# A nanobody against a cupin domain: swaps at the interface

The nanobody covers a surface of loops and short strands on a cupin type-2 domain-containing protein from a Deltaproteobacteria bacterium. This surface joins the start of the target chain to a lysine-rich stretch near its end.

Target sequence: MQSWIKWDQIEWEIVNENISRKVVIREKIMMVMYKFKPNVVWPEEKHEAEQGGYIIDGKIILRLPDEKKEVLLSKGDGYLIGSNMSHSWETLDEDVIFIDIFSPPRKELIKNKFAPYAKNRS

Starting nanobody: QVQLVESGGGLVQAGGSLRLSCAASGSIFSPFFMGWYRQAPGKQRDFLAVIDILGDADYADSVKGRFTISRDNAKNTAYLQMNSLKVEDTAVYYCAADASLFDDELYWGQGTQVTVSS

In silico complex, binder last:
């Protein structure tokens, strides 16, 4: 298993009409490159995994309800969201490319295709 | 994409043990899930076990307690330890791994024959 990523060699997965992603995973870290269209809202969520982010291109509004904060982030900016802290994003009038990093990896983002005999225990 | 190569199959006496290996190659990332199925002649392919990259495993009730799945993420290899083998465990054993996040398909190995003699 190689230790480097050439993102251009990974195909985009279409999440929905507005969102595409590329995912790479190791034992303790998951990296996701996202591409969002303009005027997209990622609804409020929280999860056990800590989440780091970095804006490659474009701008987002990050909302942190537990802190009552709303922050505009642009190219070169980032975030570091603690375990179980609520957060949401919104894109403005341009496309956005950014990377999320999760630790531990978020199992719920990965479809378990080994049904029907496997039970979801986690 | 991911290529899966099984090994470790063969002939074994009832009550014996066998360890299957499945090496994954041809990808720049590790499959999140790796697992095992088997298919006896004239029957459908049956799920046996699955393990995720974190080491969490699930088993079919029919093999729980006798079979153990494990993986070595550094080698991109999954293992199936099969103990207390019975004649009815005779089948072709297939390794499987998730293909990608944007399709619903699994990658499959070519299978390895396990034959349990009385």
């Amino acid at each position: 298993m190689q230790s480097w990523i050439k993102w251009d060699q990974i195909e985009w997965e279409i999440v929905n009409e507005n969102i595409s992603r590329k995912v790479v995973i190791r034992e303790k870290i998951m990296m996701v490159m996202y591409k969002f269209k303009p005027n997209v809202v990622w609804p409020e969520e929280k999860h056990e995994a800590e989440q780091g982010g970095y804006i490659i291109d474009g701008k987002i509004i990050l909302r942190l309800p537990d802190e009552k904060k709303e922050v505009l982030l642009s190219k070169g900016d980032g975030y570091l969201i603690g375990s179980n802290m609520s957060h949401s994003w919104e894109t403005l009038d341009e496309d956005v490319i950014f990377i999320d990093i999760f630790s531990p990896p978020r199992k719920e983002l990965i479809k378990n295709k080994f049904a029907p005999y496997a039970k979801n225990r986690s | 994409q991911v290529q899966l190569v099984e090994s470790g199959g063969g002939l074994v006496q009832a009550g014996g043990s066998l360890r299957l290996s499945c090496a994954a190659s041809g990808s720049i990332f590790s499959p999140f899930f790796m697992g095992w199925y088997r298919q006896a002649p004239g029957k459908q392919r049956d799920f046996l076990a699955v393990i995720d990259i974190l080491g969490d495993a699930d088993y079919a009730d029919s093999v729980k307690g006798r079979f153990t799945i494990s993986r070595d993420n550094a080698k991109n290899t999954a293992y199936l330890q099969m103990n207390s083998l019975k004649v009815e465990d005779t089948a072709v054993y297939y390794c499987a791994a998730d293909a990608s996040l944007f399709d619903d398909e699994l990658y499959w190995g070519q299978g390895t024959q396990v034959t349990v003699s009385s």

All structures and binding effects here come from computation, not measurement. Residues are numbered sequentially along each chain, without an antibody numbering scheme. Each variant is built on, and compared with, the best design so far, called the template.

## Around the target's Lys113 and Phe114

Q: What does L106R do in CDR3?

A: It is predicted to weaken binding. The binder's Leu106 rests against target Lys113 and Phe114, while the arginine variant has no reliable placement. A positive charge probably sits poorly beside that lysine.

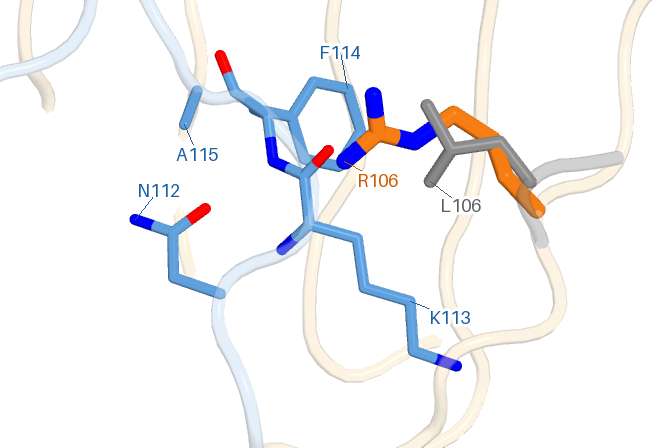
L106R overlaid on the earlier pose near target Lys113 and Phe114, with the old side chain gray, the new one orange and target residues blue. Dashes in these pictures mark polar contacts in a single prediction; the text goes by what most predictions agree on, which may be fewer bonds.

Q: How does G35D fare in CDR1?

A: The swap is computed to be unfavorable. The binder's Gly35 only grazes target Phe114, and with aspartate the model settles on no clear complex. A carboxylate may be costly to bury beside the ring.

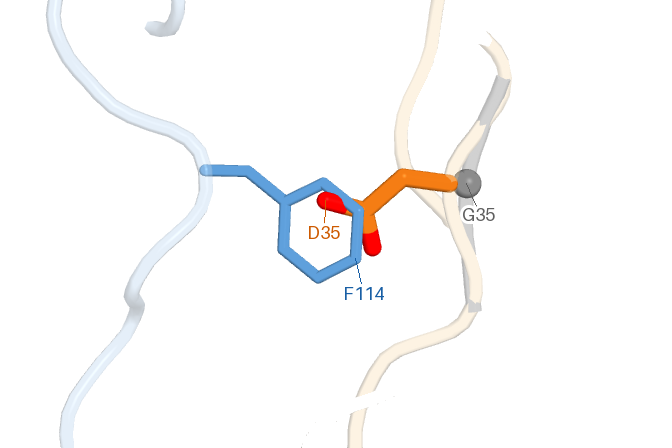
G35D overlaid on the earlier pose beside target Phe114.

Q: What if F33L and G35E in CDR1 join I53H in CDR2?

A: Predicted affinity decreases. In the template, Phe33 lies against target Ile110, Asn112 and Phe114, and Ile53 against target Arg26. The variant's docking is uncertain. An acid near Phe114 is again a suspect, but no swap is isolated.

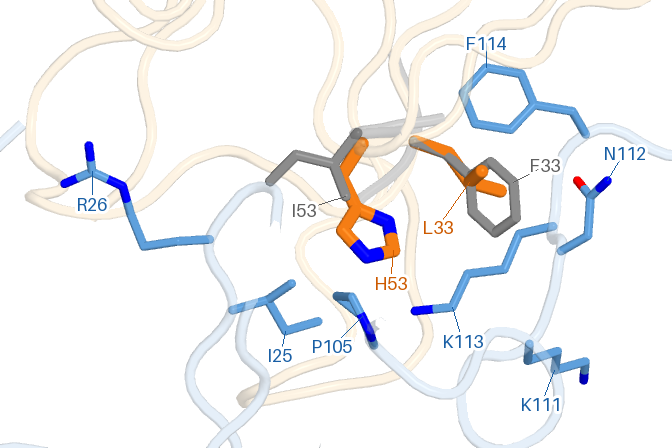
F33L and I53H overlaid on the earlier pose, with target Arg26, Asn112 and Phe114.

Q: And F33N alone?

A: It comes out behind in the prediction, without a dependable binding geometry. Asparagine may be too short to reach the target surface that the binder's Phe33 covers.

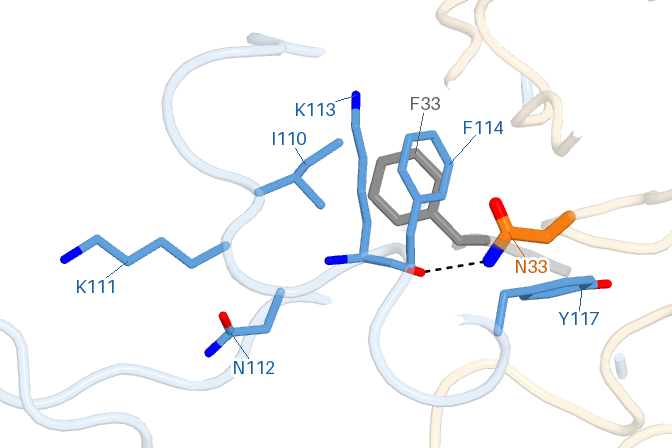
F33N with target Ile110, Asn112 and Phe114.

Q: What happens with D58E in CDR2?

A: It is predicted to be tolerated, with no real change, so the template stays. The binder's Asp58 has no consistent partner here, and the longer glutamate merely brushes target Asn112.

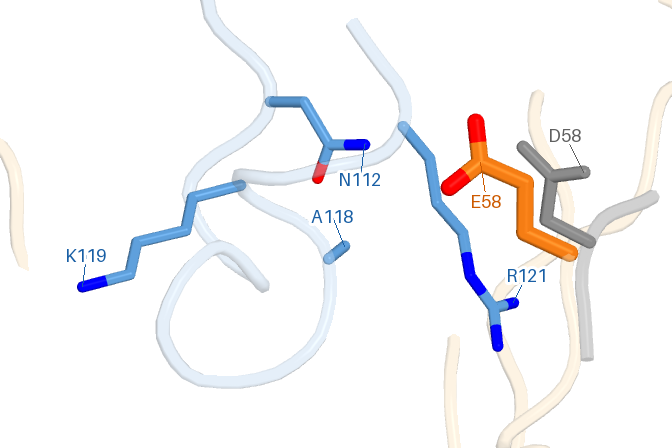
D58E near target Asn112.

Q: What does D98R do in CDR3?

A: It is predicted to be damaging. The binder's Asp98 lies against target Lys113, and the variant cannot be placed with confidence. Reversing the charge plausibly turns attraction into repulsion.

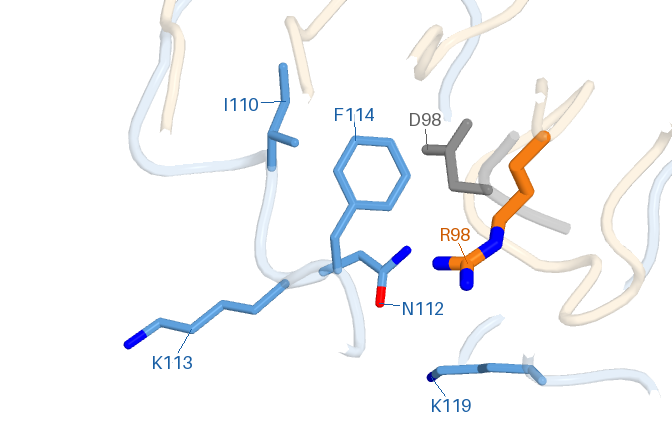
D98R with target Lys113 and Phe114.

## CDR3 and its neighboring loops

Q: How does L101I compare?

A: Predicted affinity is about the same, and the swap is not kept. The binder's Leu101 touches target Val23 and Ile110, whereas isoleucine keeps only Val23. Binder Phe29 meanwhile picks up target Ile5, perhaps offsetting the loss.

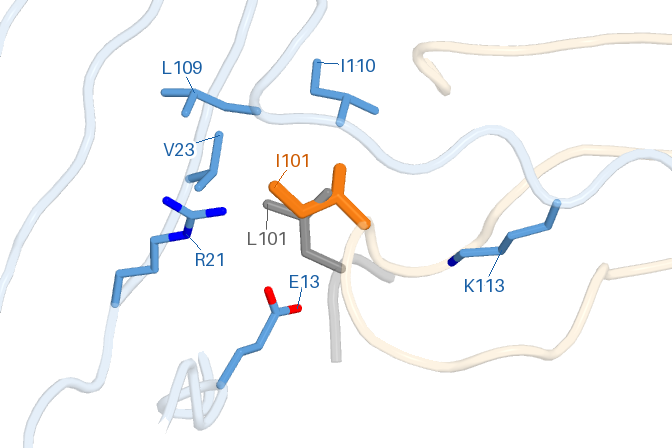
L101I with target Val23 and Ile110.

Q: What about F33V, S100T and D103E together?

A: They are predicted to weaken binding. The template's Ser100 and Asp103 make backbone hydrogen bonds to target Lys113, and Asp103 adds a salt bridge. No clear arrangement emerges for the variant. Valine's short reach at position 33 could contribute, though the effects cannot be separated.

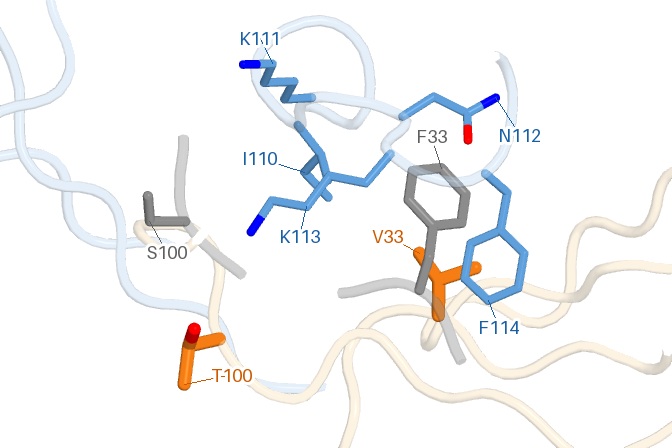
F33V and S100T with target Ile110, Lys113 and Phe114.

Q: What follows from I53V, D103G and L106A?

A: The combination comes out behind in the prediction, with its placement unresolved. Each swap trims a binder side chain that touches the target: Ile53 at Arg26, Asp103 at Lys113, and Leu106 at Lys113 and Phe114. The combined loss of surface may be too great.

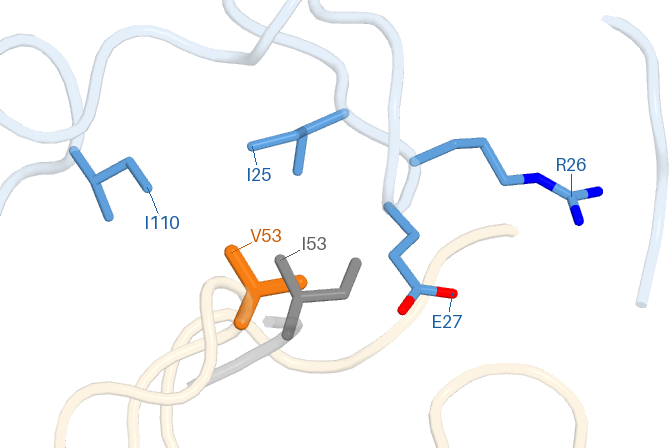
I53V with target Ile25, Arg26 and Glu27.

Q: What does F102S do in CDR3?

A: It is predicted to strengthen binding, and this variant becomes the template. The binder's Phe102 leans on target Glu11 and Glu13, while serine has no lasting contact. Binder Asp103 also loses its salt bridge to target Lys113. These losses do not explain the gain, though a small polar group may suit acidic neighbors better than a greasy ring.

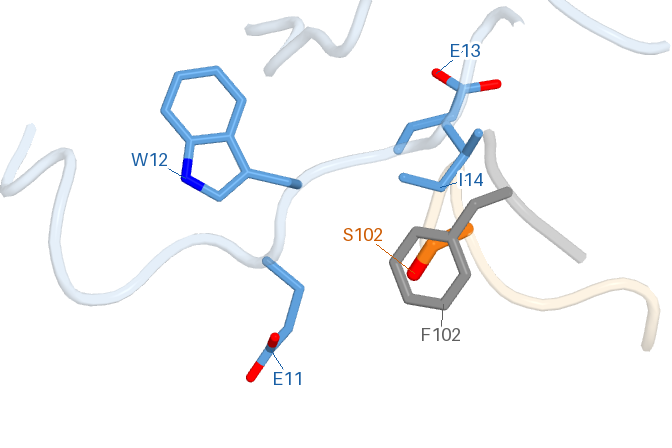
F102S with target Glu11, Trp12 and Glu13.

## CDR1 and the flanking contacts

Q: How do F32L and D103E fare?

A: The pair is computed to be unfavorable, and its docking is doubtful. The binder's Phe32 spans target Ile25, Lys107 and Ile110, a patch that leucine may fill less well. Glutamate could also disturb the backbone bond from position 103 to target Lys113.

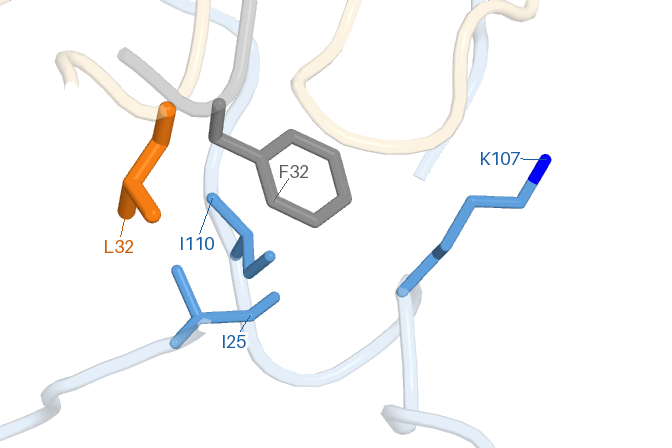
F32L with target Ile25, Lys107 and Ile110.

Q: What comes of P31I, F33Q and D58T?

A: Predicted affinity increases greatly, and all three swaps enter the template. The binder's Ile31 meets target Met1, where proline had no regular partner. Binder Ser27 and Ile28 gain hydrogen bonds to target Gln2, and Ile28 also reaches Met1.

There are losses too. Gln33 keeps target Phe114 but gives up Ile110 and Asn112, and Thr58 drops a hydrogen bond that Asp58 makes to target Tyr117 in the preceding template. Binder Phe29 and Phe32 leave target Val24 and Lys107, respectively. A better grip on the target's N-terminus may outweigh all this, but no single swap can claim the credit.

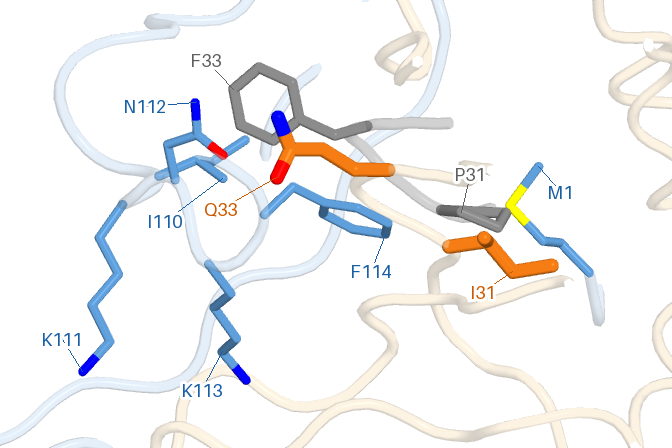
F33Q and P31I with target Met1, Asn112 and Phe114.

Q: What is the effect of Q33N?

A: It is predicted to be severely damaging. The binder's Gln33 rests on target Phe114, but asparagine leaves no trustworthy model of the complex. The two amides differ by one methylene, so reach probably matters, as the earlier F33N also suggests.

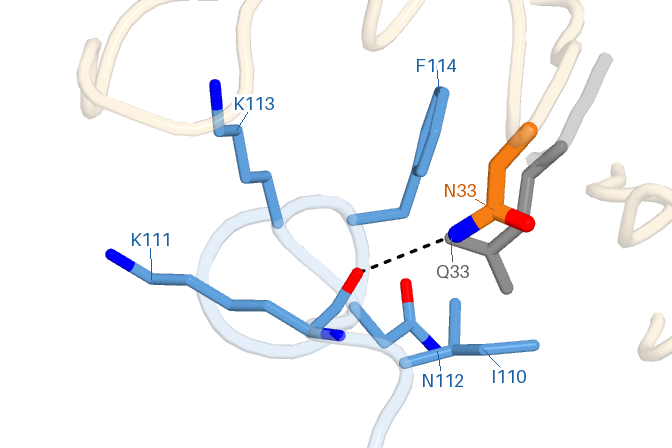
Q33N with target Asn112 and Phe114.

Q: What happens with S100D and D103T in CDR3?

A: They are predicted to be advantageous, and both pass into the template. Both positions keep their backbone hydrogen bonds to target Lys113. Threonine gives up the salt bridge that Asp103 has regained by this stage, and binder Leu54 loses target Pro105. The contacts offer no clear explanation, though Asp100 may preserve useful negative charge near the lysine.

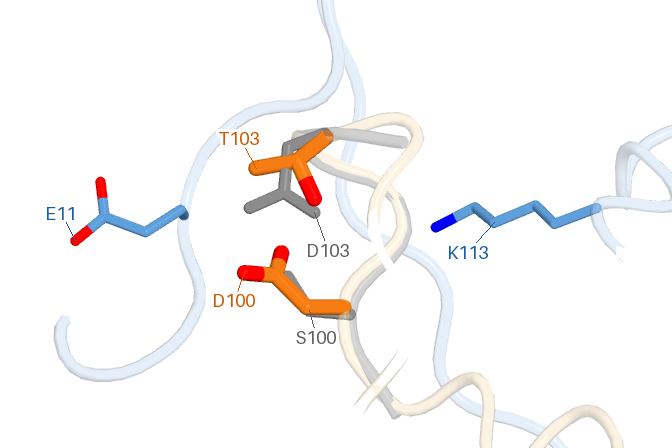
D103T and S100D with target Glu11 and Lys113.

## Around the target's Ile25, Glu27 and Lys107

Q: How does L54Y fare in CDR2?

A: Predicted affinity decreases, so leucine stays. The binder's Leu54 lies against target Glu27 and Lys107, and tyrosine keeps both while adding Pro105. The contacts do not account for the drop, but they show that touching more need not help.

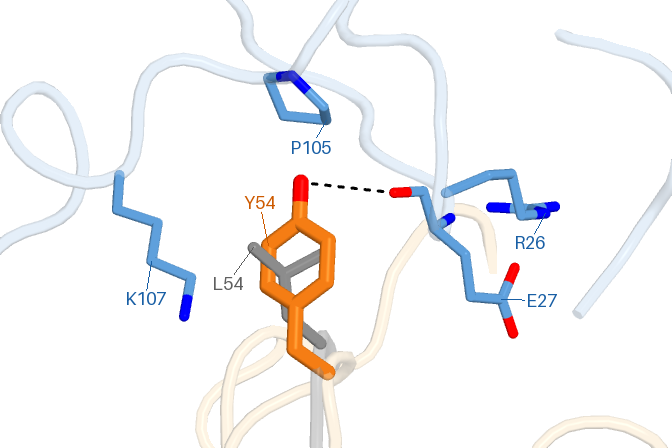
L54Y with target Glu27, Pro105 and Lys107.

Q: What about S30Y with L54V?

A: The pair comes out far behind in the prediction. The binder's Ser30 hydrogen-bonds to the backbone of target Ile25, and tyrosine trades that bond for packing on Val23, Val24 and Ile25. Val54 keeps leucine's partners. Binder Phe32 gains target Lys107 and Leu101 gains Ile110, but Ser27 and Ile28 lose hydrogen bonds to target Gln2, and Phe29 leaves Ile5. The bulky tyrosine may push CDR1 out of position, although valine could share the blame.

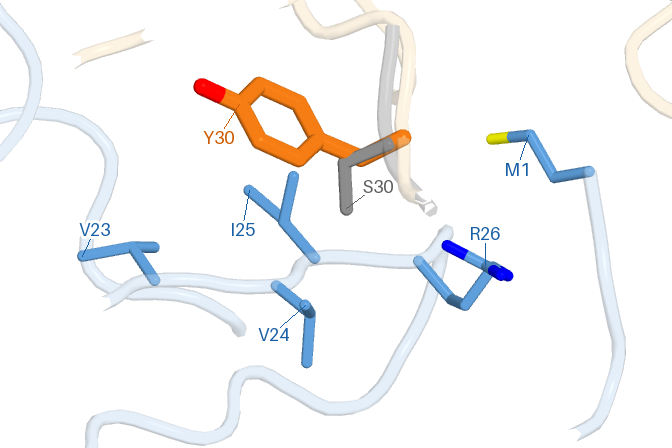
S30Y with target Val23, Val24 and Ile25.

## The resulting interface

The best design carries P31I, F33Q, D58T, S100D, F102S and D103T. It comes out far ahead of the start in the prediction, with a confidently modelled interface.

Final nanobody: QVQLVESGGGLVQAGGSLRLSCAASGSIFSIFQMGWYRQAPGKQRDFLAVIDILGDATYADSVKGRFTISRDNAKNTAYLQMNSLKVEDTAVYYCAADADLSTDELYWGQGTQVTVSS

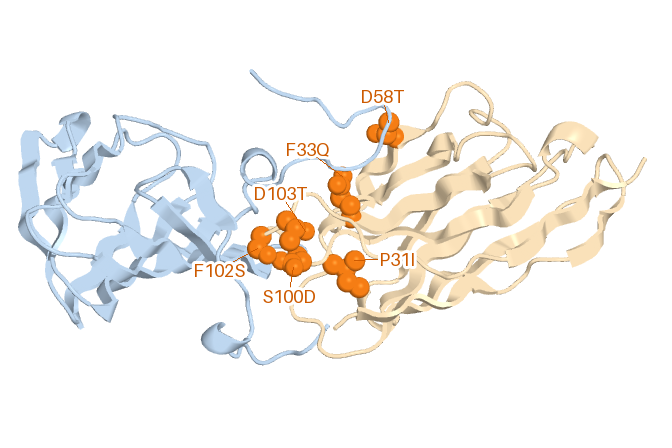
The whole final complex, with the target pale blue, the binder pale orange and side chains that differ from the start as orange spheres.

Q: What does this target want from a binder?

A: The predictions favor an uncharged, largely hydrophobic cradle for target Phe114, formed here by binder Gln33, Tyr37, Phe47, Val50, Ala96 and Leu106, with glycine left at 35. The target's lysines are met by acids: Asp98 at Lys113, Asp104 at Lys111, and Asp52 and Asp56 at Lys107. Binder positions 100 and 103 hold Lys113 through backbone bonds, and 103 need not be acidic.

In CDR1, the favored design sets Ile28 and Ile31 on target Met1, hydrogen-bonds to Gln2, and places a small Ser30 and an aromatic Phe32 at Ile25. Serine is preferred to phenylalanine at binder position 102, beside target Glu11.

The predictions argue against arginine at binder positions 98 and 106, acids at 35, asparagine at 33 and tyrosine at 54. Less certainly, they also disfavor a bulky side chain at 30.